# Antibody Fv Design Notes: The EthD Domain-Containing Protein from *Marchantia polymorpha*

Target, EthD domain-containing protein: MVRRRVVLKLTGFVKRKEGMSFEEFDHHWTNNHGPLLASLPIFKEKLIKYSQIHVRQTDMNSSLSKGLPMMMGYDGIMEAYAEKMEDFVALFESEEYKSLVIPDEERFVDRSQFKMFIGYEEIHWDRDDDKSFSS

Starting design, an antibody Fv with heavy chain (H:) and light chain (L:), each numbered sequentially from its first residue: VH: EVQLQQSGPELEKPGASVKISCKASGYTFTNYYFNWVKQSNGKSLEWIGNIDYGSGKTSYNQKFKGRATLTVDKSSSTAYMQLKSLTSEDSAVYYCAREHQVDPSKYYWGQGTTLTVSS VL: DIQMTQSPASLSASVGETVTITCRASKNIVFFLAWYQQKQGKSPQLLVYNAKNLVEGVPSRFSGSGSGTQFSLKINSLQPEDFGSYYCQHYTPYLRTFGGGTKLEIK

Computed backbone of the complex, before any changes:
Amino acid sequence: MVRRRVVLKLTGFVKRKEGMSFEEFDHHWTNNHGPLLASLPIFKEKLIKYSQIHVRQTDMNSSLSKGLPMMMGYDGIMEAYAEKMEDFVALFESEEYKSLVIPDEERFVDRSQFKMFIGYEEIHWDRDDDKSFSS
Amino acid sequence: EVQLQQSGPELEKPGASVKISCKASGYTFTNYYFNWVKQSNGKSLEWIGNIDYGSGKTSYNQKFKGRATLTVDKSSSTAYMQLKSLTSEDSAVYYCAREHQVDPSKYYWGQGTTLTVSS
Amino acid sequence: DIQMTQSPASLSASVGETVTITCRASKNIVFFLAWYQQKQGKSPQLLVYNAKNLVEGVPSRFSGSGSGTQFSLKINSLQPEDFGSYYCQHYTPYLRTFGGGTKLEIK
């Protein structure tokens, strides 16, 4: 069963802070930064969904990936969903973002190399839609 | 295990300056802060400030801004705190503490340095 | 500036009792709160980070709880080695402030 989602999606490309191991970056992103965002009411209010894609360096460099056009140079991808552009703007201008989120990112992210784009997602096929019984 | 060795006791007169050192026992990577904490009469703890070991960026408690100066020497894994314009109220034990920037459980204290300021 | 109010300032209890120390922040600090133990004549040591997480090696009779502005440290089945002073501290990204401390004495 094909489900089409027509909401705005922000995709951000994250590079870890200079001098930081991937393991340190990965652990903080999962265990501190993610929970921080989840604890802020304005994030829950403005975002429909937030998720993290953690780059697996072994997969990027494996013999099975040899010859594929792998995009190198990033340690992760954050994804956020909102109904409209104003919701993203309200988040980025919020006091919570400036006073809590940006400073936490400065602990582990090279913010000067962060890149993003915004679009919407269409799901033309999702096997799990046919298997949606319980979590 | 990391050990932080602080410089020895200091005796100073009012108006003088003091510089306390804090040396880590091994290599210190650039993903640490060095915090400085004052303890008066064995009771209250008062955060003075910290320094990002990698970048040298500092943050200060407003109470100490302008009197305290934090620095690092990466070649020796040593952090320093200088406190100027001393008064008797600065008599206390001063601790350094090395804080990992992304793993809060990696937080270790030095043994403390006693400062006595008397005329 | 975020003020930390810790209570009680002193507490006496017998071995085997359960005690609770509380800490209130003047602003929302989410979960950025640590608890330290300091025994007489020693440097402080970290017990709890991010409000609830025990440092490896800390006995499970210690537990941290809370979020936002209200936090607690609970010590179940108090042991003789638990006496000393306890401090909360916030560590929102740029600044830190300690609570006033709690001196725990054994009756």

Every structure and binding effect described here is inferred by computation; none has been observed in an experiment.

1. The first design makes two changes in the first heavy-chain loop, CDR-H1: H:N31S/H:Y33K. After H:N31S/H:Y33K, the binder is predicted to show a loss in affinity relative to the working design, which at this point is the starting sequence, and so the starting sequence stays. Before the change, H:Asn31 hydrogen-bonds to the target's Glu24, while H:Tyr33 only grazes the target's Arg107. The variant has no reliably modelled placement, so its new contacts are unknown. One likely problem is that lysine brings a positive charge towards Arg107, which is also positive. The two changes came together, so neither can be blamed alone.

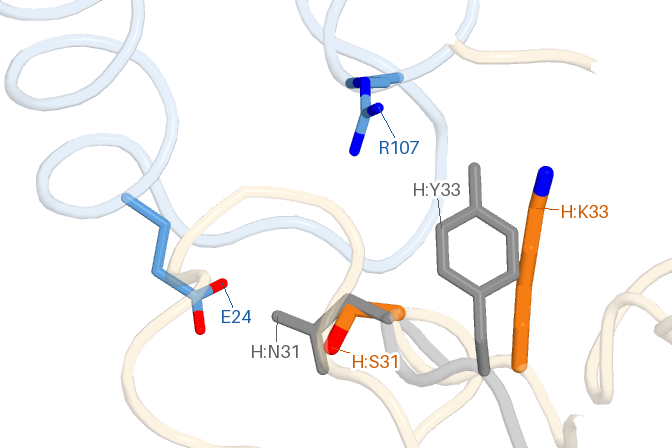
Close-up of H:N31S/H:Y33K with the old side chains in gray, the new ones in orange and the target's Glu24 and Arg107 in blue. Throughout, dashed lines are the polar contacts of just the one model drawn; the text goes by what most predictions agree on, which may be fewer bonds.

2. The next design pairs a change in CDR-H3 with one in CDR-L3: H:V102F/L:Y94V. Computed scoring of H:V102F/L:Y94V against the target places it below the working design, which is kept. H:Val102 sits among the target's Met20, His28, Arg107 and Phe108, and its backbone hydrogen-bonds to His28. L:Tyr94 rests on Pro103 and Glu106 and also hydrogen-bonds to Glu106. No trustworthy pose is available for the variant. Valine has no hydroxyl, so the hydrogen bond from position 94 is probably lost, but the pair does not show how much of the drop belongs to each change.

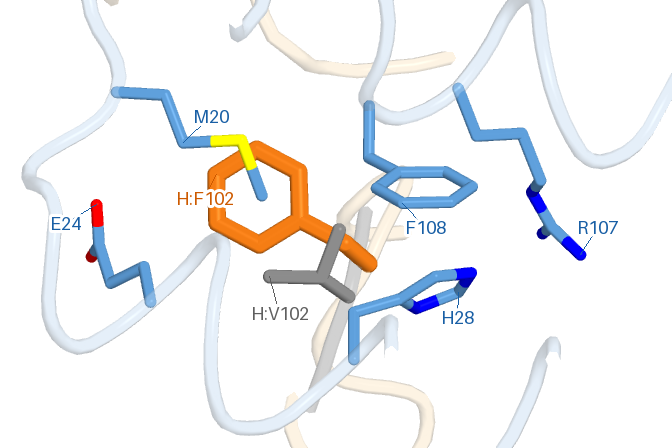
Close-up of H:V102F with the target's Met20, Glu24, His28, Arg107 and Phe108.

3. This design changes CDR-H1 and CDR-L1 together: H:N31D/L:V30T. The binder bearing H:N31D/L:V30T is predicted to underperform the working design, so neither change is carried forward. In the working design H:Asn31 hydrogen-bonds to the target's Glu24, and L:Val30 lies against Leu36. The model does not settle on a placement for the variant. Aspartate is close to asparagine in size but carries a negative charge, which probably sits badly near Glu24. Threonine is also more polar than valine, and the two effects are not separated.

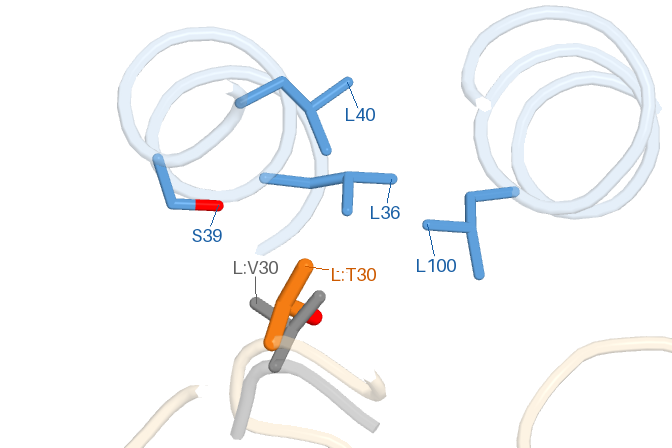
Close-up of L:V30T with the target's Leu36, Ser39, Leu40 and Leu100.

4. Here the changes fall in CDR-H2 and CDR-L1: H:D52F/L:F31H. For H:D52F/L:F31H, binder against the target, the entry reads as a predicted regression from the working design, and the original residues are restored. H:Asp52 forms a salt bridge with the target's Lys17, and L:Phe31 covers Pro35 and Leu36. The variant's own contacts cannot be read with confidence. Phenylalanine has no charge, so it cannot replace the salt bridge, which may account for part of the loss. Histidine is also more polar than the phenylalanine it replaces, and its share is unknown.

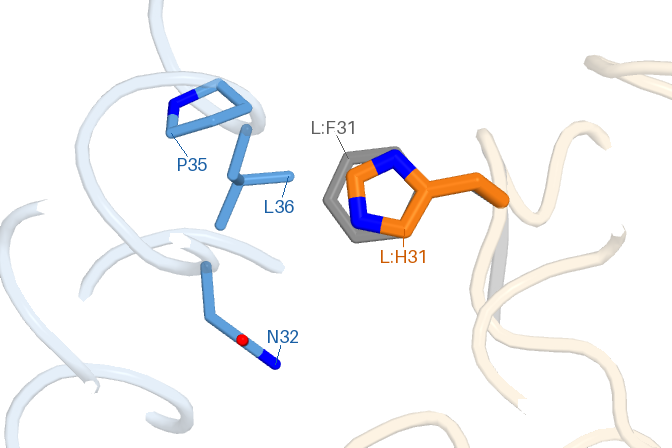
Close-up of L:F31H, with the variant laid onto the earlier design's pose, and the target's Asn32, Pro35 and Leu36.

5. A single change in CDR-L2 comes next: L:N50S. On the matter of L:N50S, predicted binding is about unaffected, and the working design keeps its asparagine. L:Asn50 makes only slight contact with the target's Asn32, and L:Ser50 makes no lasting contact at all. Probably there was little here to lose, since serine is also small and polar and the original contact was weak.

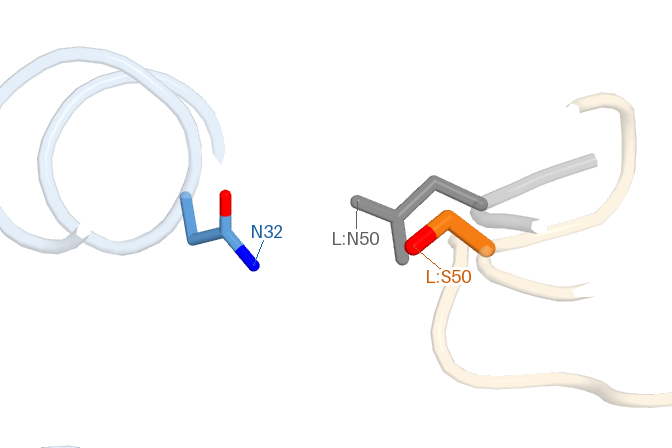
Close-up of L:N50S with the target's Asn32.

6. This design joins a change in CDR-H3 to one in CDR-L3: H:Q101L/L:T92H. The binder with H:Q101L/L:T92H is predicted to outbind the working design, and it becomes the new working design. H:Gln101 hydrogen-bonds to the target's Lys17. H:Leu101 instead lies against Lys17, and the backbone hydrogen bond to Arg107 is kept. L:Thr92 had no steady contact, whereas L:His92 hydrogen-bonds to the backbone of Leu100 and touches Leu100, Pro103 and Asp104. Elsewhere, H:Asn31 gains a hydrogen bond to the backbone of Gly19. Histidine's larger ring probably helps by filling space that threonine left open, though the leucine may contribute too.

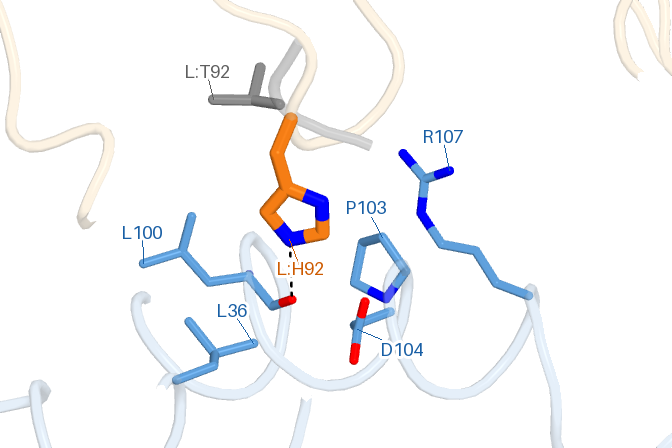
Close-up of L:T92H with the target's Leu36, Leu100, Pro103, Asp104 and Arg107.

7. The next design revisits two positions in CDR-H3 and CDR-L2: H:L101I/L:N50T. After H:L101I/L:N50T, the binder is predicted to show approximate parity in affinity with the working design, which is retained. H:Leu101 lies against the target's Lys17, while H:Ile101 lies against Arg107; the backbone hydrogen bond to Arg107 survives. L:Asn50 now hydrogen-bonds to Asn32, and L:Thr50 merely brushes it. The contacts do not reveal whether both changes are neutral or two small effects cancel.

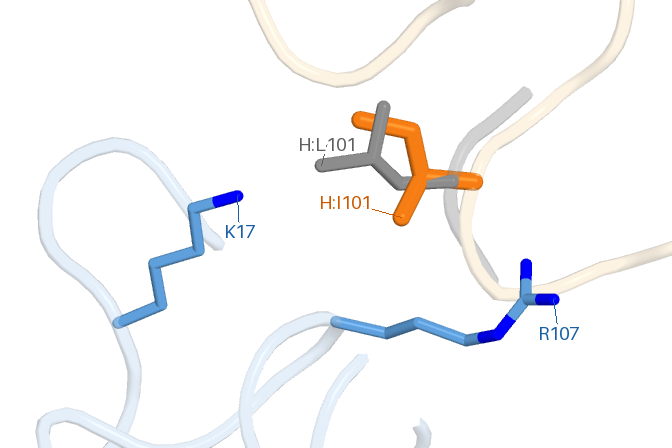
Close-up of H:L101I with the target's Lys17 and Arg107.

8. Two neighbours in CDR-H3 change at once: H:L101E/H:V102S. Computed scoring of H:L101E/H:V102S against the target places it far below the working design, so both residues revert. H:Leu101 was lying against the target's Lys17, and H:Val102 was surrounded by Met20, His28, Arg107 and Phe108. The variant's placement is too uncertain to interpret. Serine is smaller and more polar than valine, so it probably gives up much of that packing. Glutamate replaces a greasy side chain with a charged one, and its part in the large drop is not isolated.

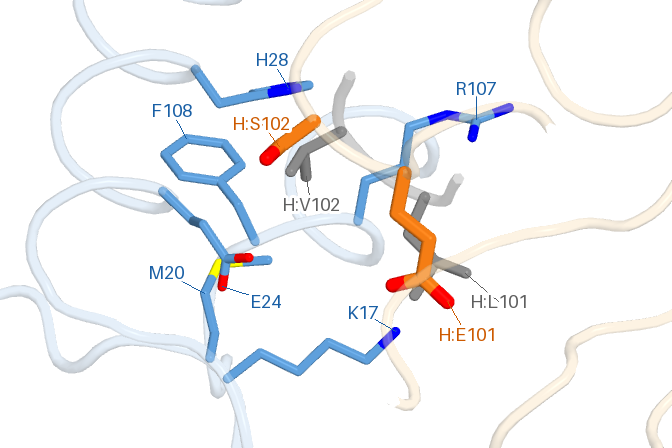
Close-up of H:L101E/H:V102S with the target's Lys17, Met20, Glu24, His28, Arg107 and Phe108.

9. A single change in CDR-L3 follows: L:Y94W. The binder bearing L:Y94W is predicted to underperform the working design by a wide margin, and the tyrosine stays. L:Tyr94 lies against the target's Pro103 and hydrogen-bonds to Glu106. The tryptophan version has no dependable pose. Tryptophan is aromatic too, but it is bulkier and lacks tyrosine's hydroxyl, so an aromatic ring alone is probably not enough at this position. Because nothing else changed, the loss belongs to this substitution.

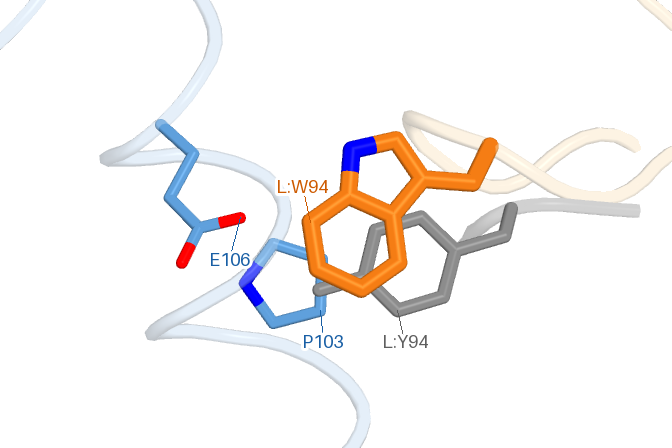
Close-up of L:Y94W with the target's Pro103 and Glu106.

10. This design alters a proline in each third loop, CDR-H3 and CDR-L3: H:P104K/L:P93V. For H:P104K/L:P93V, binder against the target, the entry is a large predicted regression from the working design, which therefore stands. H:Pro104 makes no steady contact with the target, and L:Pro93 rests on Pro103. What the new residues do is unclear, because the model gives no firm placement. The known contacts do not explain so large a drop, nor do they show which change causes it.

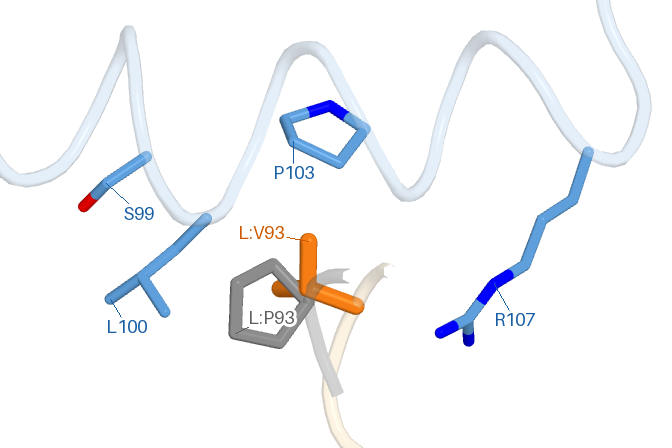
Close-up of L:P93V with the target's Ser99, Leu100, Pro103 and Arg107.

11. The same light-chain position in CDR-L3 now changes by itself: L:P93G. On the matter of L:P93G, predicted binding improves greatly, and glycine enters the working design. L:Pro93 was resting on the target's Pro103; L:Gly93 makes only faint contact with Ser99, Leu100 and Pro103. Meanwhile H:Tyr33 and H:Leu101 gain contact with Arg107, and H:Val102 with Glu24. Some light-chain contacts disappear: L:Val30 and L:Phe31 with Leu36, and the L:Asn50 hydrogen bond to Asn32. Glycine has no side chain, so it may relieve crowding and let the heavy chain settle closer.

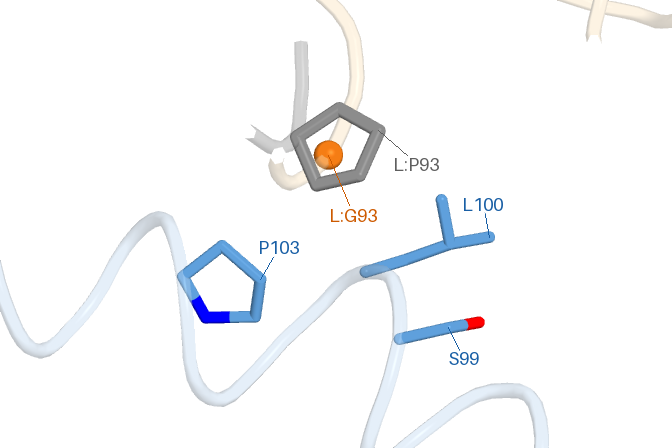
Close-up of L:P93G with the target's Ser99, Leu100 and Pro103.

12. The neighbouring CDR-L3 residue changes next: L:H92D. The binder with L:H92D is predicted to underperform the working design, and histidine is kept. Both L:His92 and L:Asp92 lie against the target's Leu100, so the local contact appears to survive. Elsewhere, H:Val102 loses its contact with Phe108. A likely reason for the loss is that a charged aspartate is a poor partner for greasy Leu100.

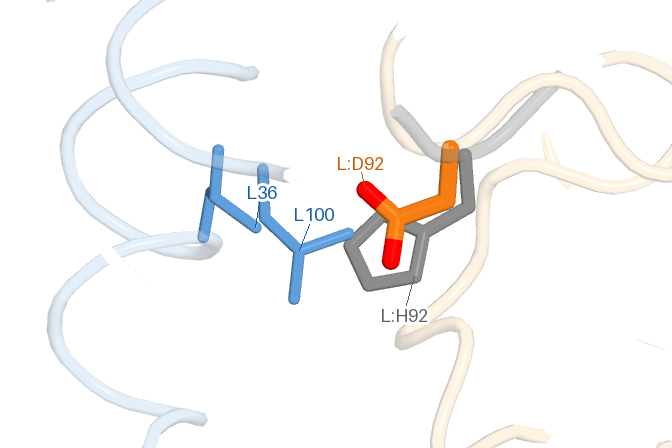
Close-up of L:H92D with the target's Leu36 and Leu100.

13. This design changes CDR-H1 and CDR-H3: H:F29S/H:P104F. After H:F29S/H:P104F, the binder is predicted to show a gain in affinity over the working design, and both changes are carried forward. Neither H:Phe29 nor H:Ser29 makes steady contact with the target. H:Pro104 made none either, but H:Phe104 lies against His28, Asn32 and Arg107. The L:Asn50 hydrogen bond to Asn32 also returns. The broad aromatic ring at position 104 probably adds useful contact, though the pair leaves the role of H:F29S open.

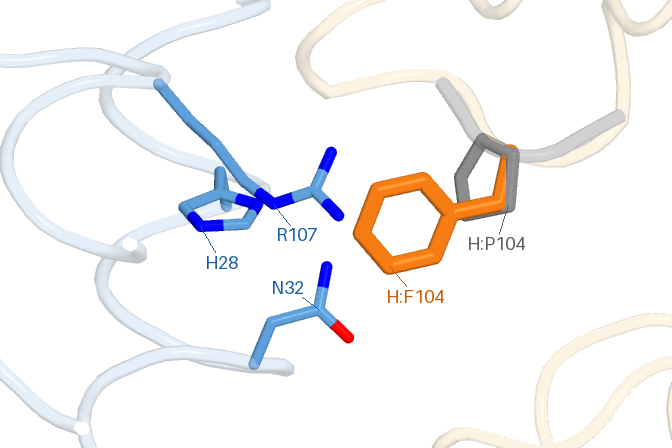
Close-up of H:P104F with the target's His28, Asn32 and Arg107.

14. Two CDR-H3 residues are trimmed together: H:E99D/H:L101V. Computed scoring of H:E99D/H:L101V against the target places it about level with the working design, which is not replaced. H:Glu99 forms a salt bridge with the target's Arg107, but H:Asp99 has no steady contact, perhaps because its side chain is shorter. H:Leu101 touches Lys17 and Arg107; H:Val101 touches only Arg107 and keeps the backbone hydrogen bond there. H:Val102 loses Glu24, and H:Phe104 loses His28 and Asn32. In exchange, H:Asn31 hydrogen-bonds to the backbone of Glu18, L:Phe31 reaches Asn32 and L:His92 reaches Leu36.

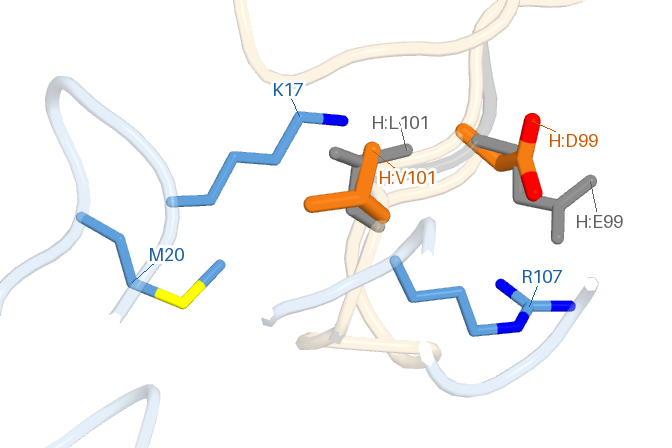
Close-up of H:E99D/H:L101V with the target's Lys17, Met20 and Arg107.

15. The light chain changes in CDR-L1 and CDR-L3: L:F31Y/L:Y94E. The binder bearing L:F31Y/L:Y94E is predicted to underperform the working design, and both residues revert. L:Tyr31 keeps the contact with the target's Pro35 and adds a hydrogen bond to the backbone of the target's Asn31. L:Tyr94 touched Pro103 and Glu106 and hydrogen-bonded to Glu106, whereas L:Glu94 keeps only Pro103. Two negative charges near each other probably explain the lost Glu106 contact, though the pair does not assign the whole loss to position 94.

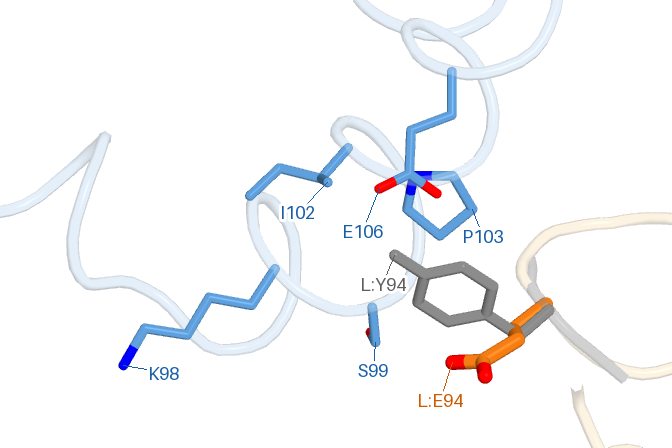
Close-up of L:Y94E with the target's Lys98, Ser99, Ile102, Pro103 and Glu106.

16. One CDR-H3 change is now tested alone: H:L101I. For H:L101I, binder against the target, the entry is a predicted regression from the working design, so leucine remains. Both residues touch the target's Lys17 and Arg107 and keep the backbone hydrogen bond to Arg107, and L:Phe31 even gains contact with Asn32. The contacts therefore do not explain the loss. The same substitution came out level earlier, alongside L:N50T and in a different working design, so its effect may depend on its surroundings.

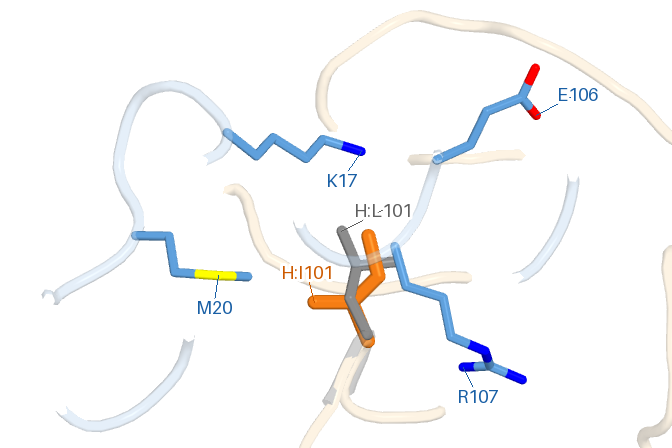
Close-up of H:L101I with the target's Lys17, Met20, Glu106 and Arg107.

17. The neighbouring CDR-H3 residue also changes alone: H:V102L. On the matter of H:V102L, predicted binding suffers, and valine stays. H:Leu102 keeps valine's contacts with the target's Met20, Glu24, His28 and Arg107 and adds Phe108. Yet H:His100 loses its hydrogen bond to Glu24, H:Phe104 its contact with Asn32, and L:Val30 its contact with Ser39. The larger leucine may be disturbing its neighbours, costing more than it gains.

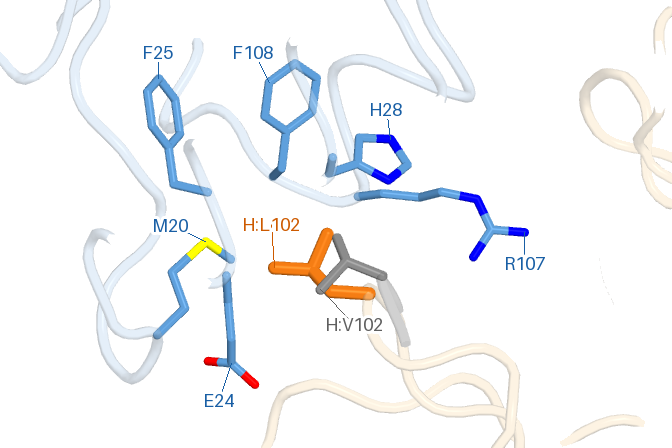
Close-up of H:V102L with the target's Met20, Glu24, Phe25, His28, Arg107 and Phe108.

The best design overall is the one formed in paragraph 13. It carries H:F29S, H:Q101L, H:P104F, L:T92H and L:P93G, and it is predicted to bind far better than the starting design, with a confidently modelled interface.

Final design: VH: EVQLQQSGPELEKPGASVKISCKASGYTSTNYYFNWVKQSNGKSLEWIGNIDYGSGKTSYNQKFKGRATLTVDKSSSTAYMQLKSLTSEDSAVYYCAREHLVDFSKYYWGQGTTLTVSS VL: DIQMTQSPASLSASVGETVTITCRASKNIVFFLAWYQQKQGKSPQLLVYNAKNLVEGVPSRFSGSGSGTQFSLKINSLQPEDFGSYYCQHYHGYLRTFGGGTKLEIK

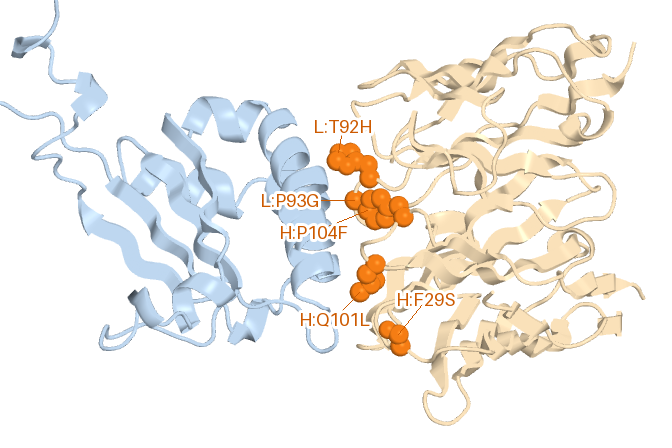
The whole final complex, with the target in pale blue, the binder in pale orange and the side chains that differ from the start as orange spheres.

What this target wants, as far as the predictions go, is charge matched to charge around a compact, greasy centre. H:Asp52 pairs with the target's Lys17, H:Lys57 with Glu106 and H:Glu99 with Arg107. The predictions favor keeping these charges, but the evidence is thin: H:D52F lost only as part of a pair, H:E99D came out level in a pair, and H:Lys57 was never varied. At H:31, asparagine is the safer choice, since serine and aspartate both sat in losing pairs.

In CDR-H3, position 102 favors valine. Leucine lost on its own, and phenylalanine and serine lost in pairs, which suggests a side chain that is greasy but not large. Position 101 favors leucine, with smaller greasy residues sometimes tolerated and glutamate best avoided. Position 104 appears to welcome an aromatic ring, although phenylalanine arrived there with H:F29S.

In CDR-L3, the clearest lessons are glycine at 93, where bulk seems unwelcome, and tyrosine at 94, where tryptophan failed badly alone and valine and glutamate failed in pairs. Histidine suits 92 better than aspartate does. In CDR-L1, greasy residues at 30, 31 and 32 face Leu36 and its neighbours, and the polar replacements tried at 30 and 31 all fell in losing pairs. Position 50 in CDR-L2 looks tolerant of small polar residues. Finally, L:Arg96 lies near the target's Arg107, like charge beside like charge; it was never changed, which makes it a reasonable position to test next.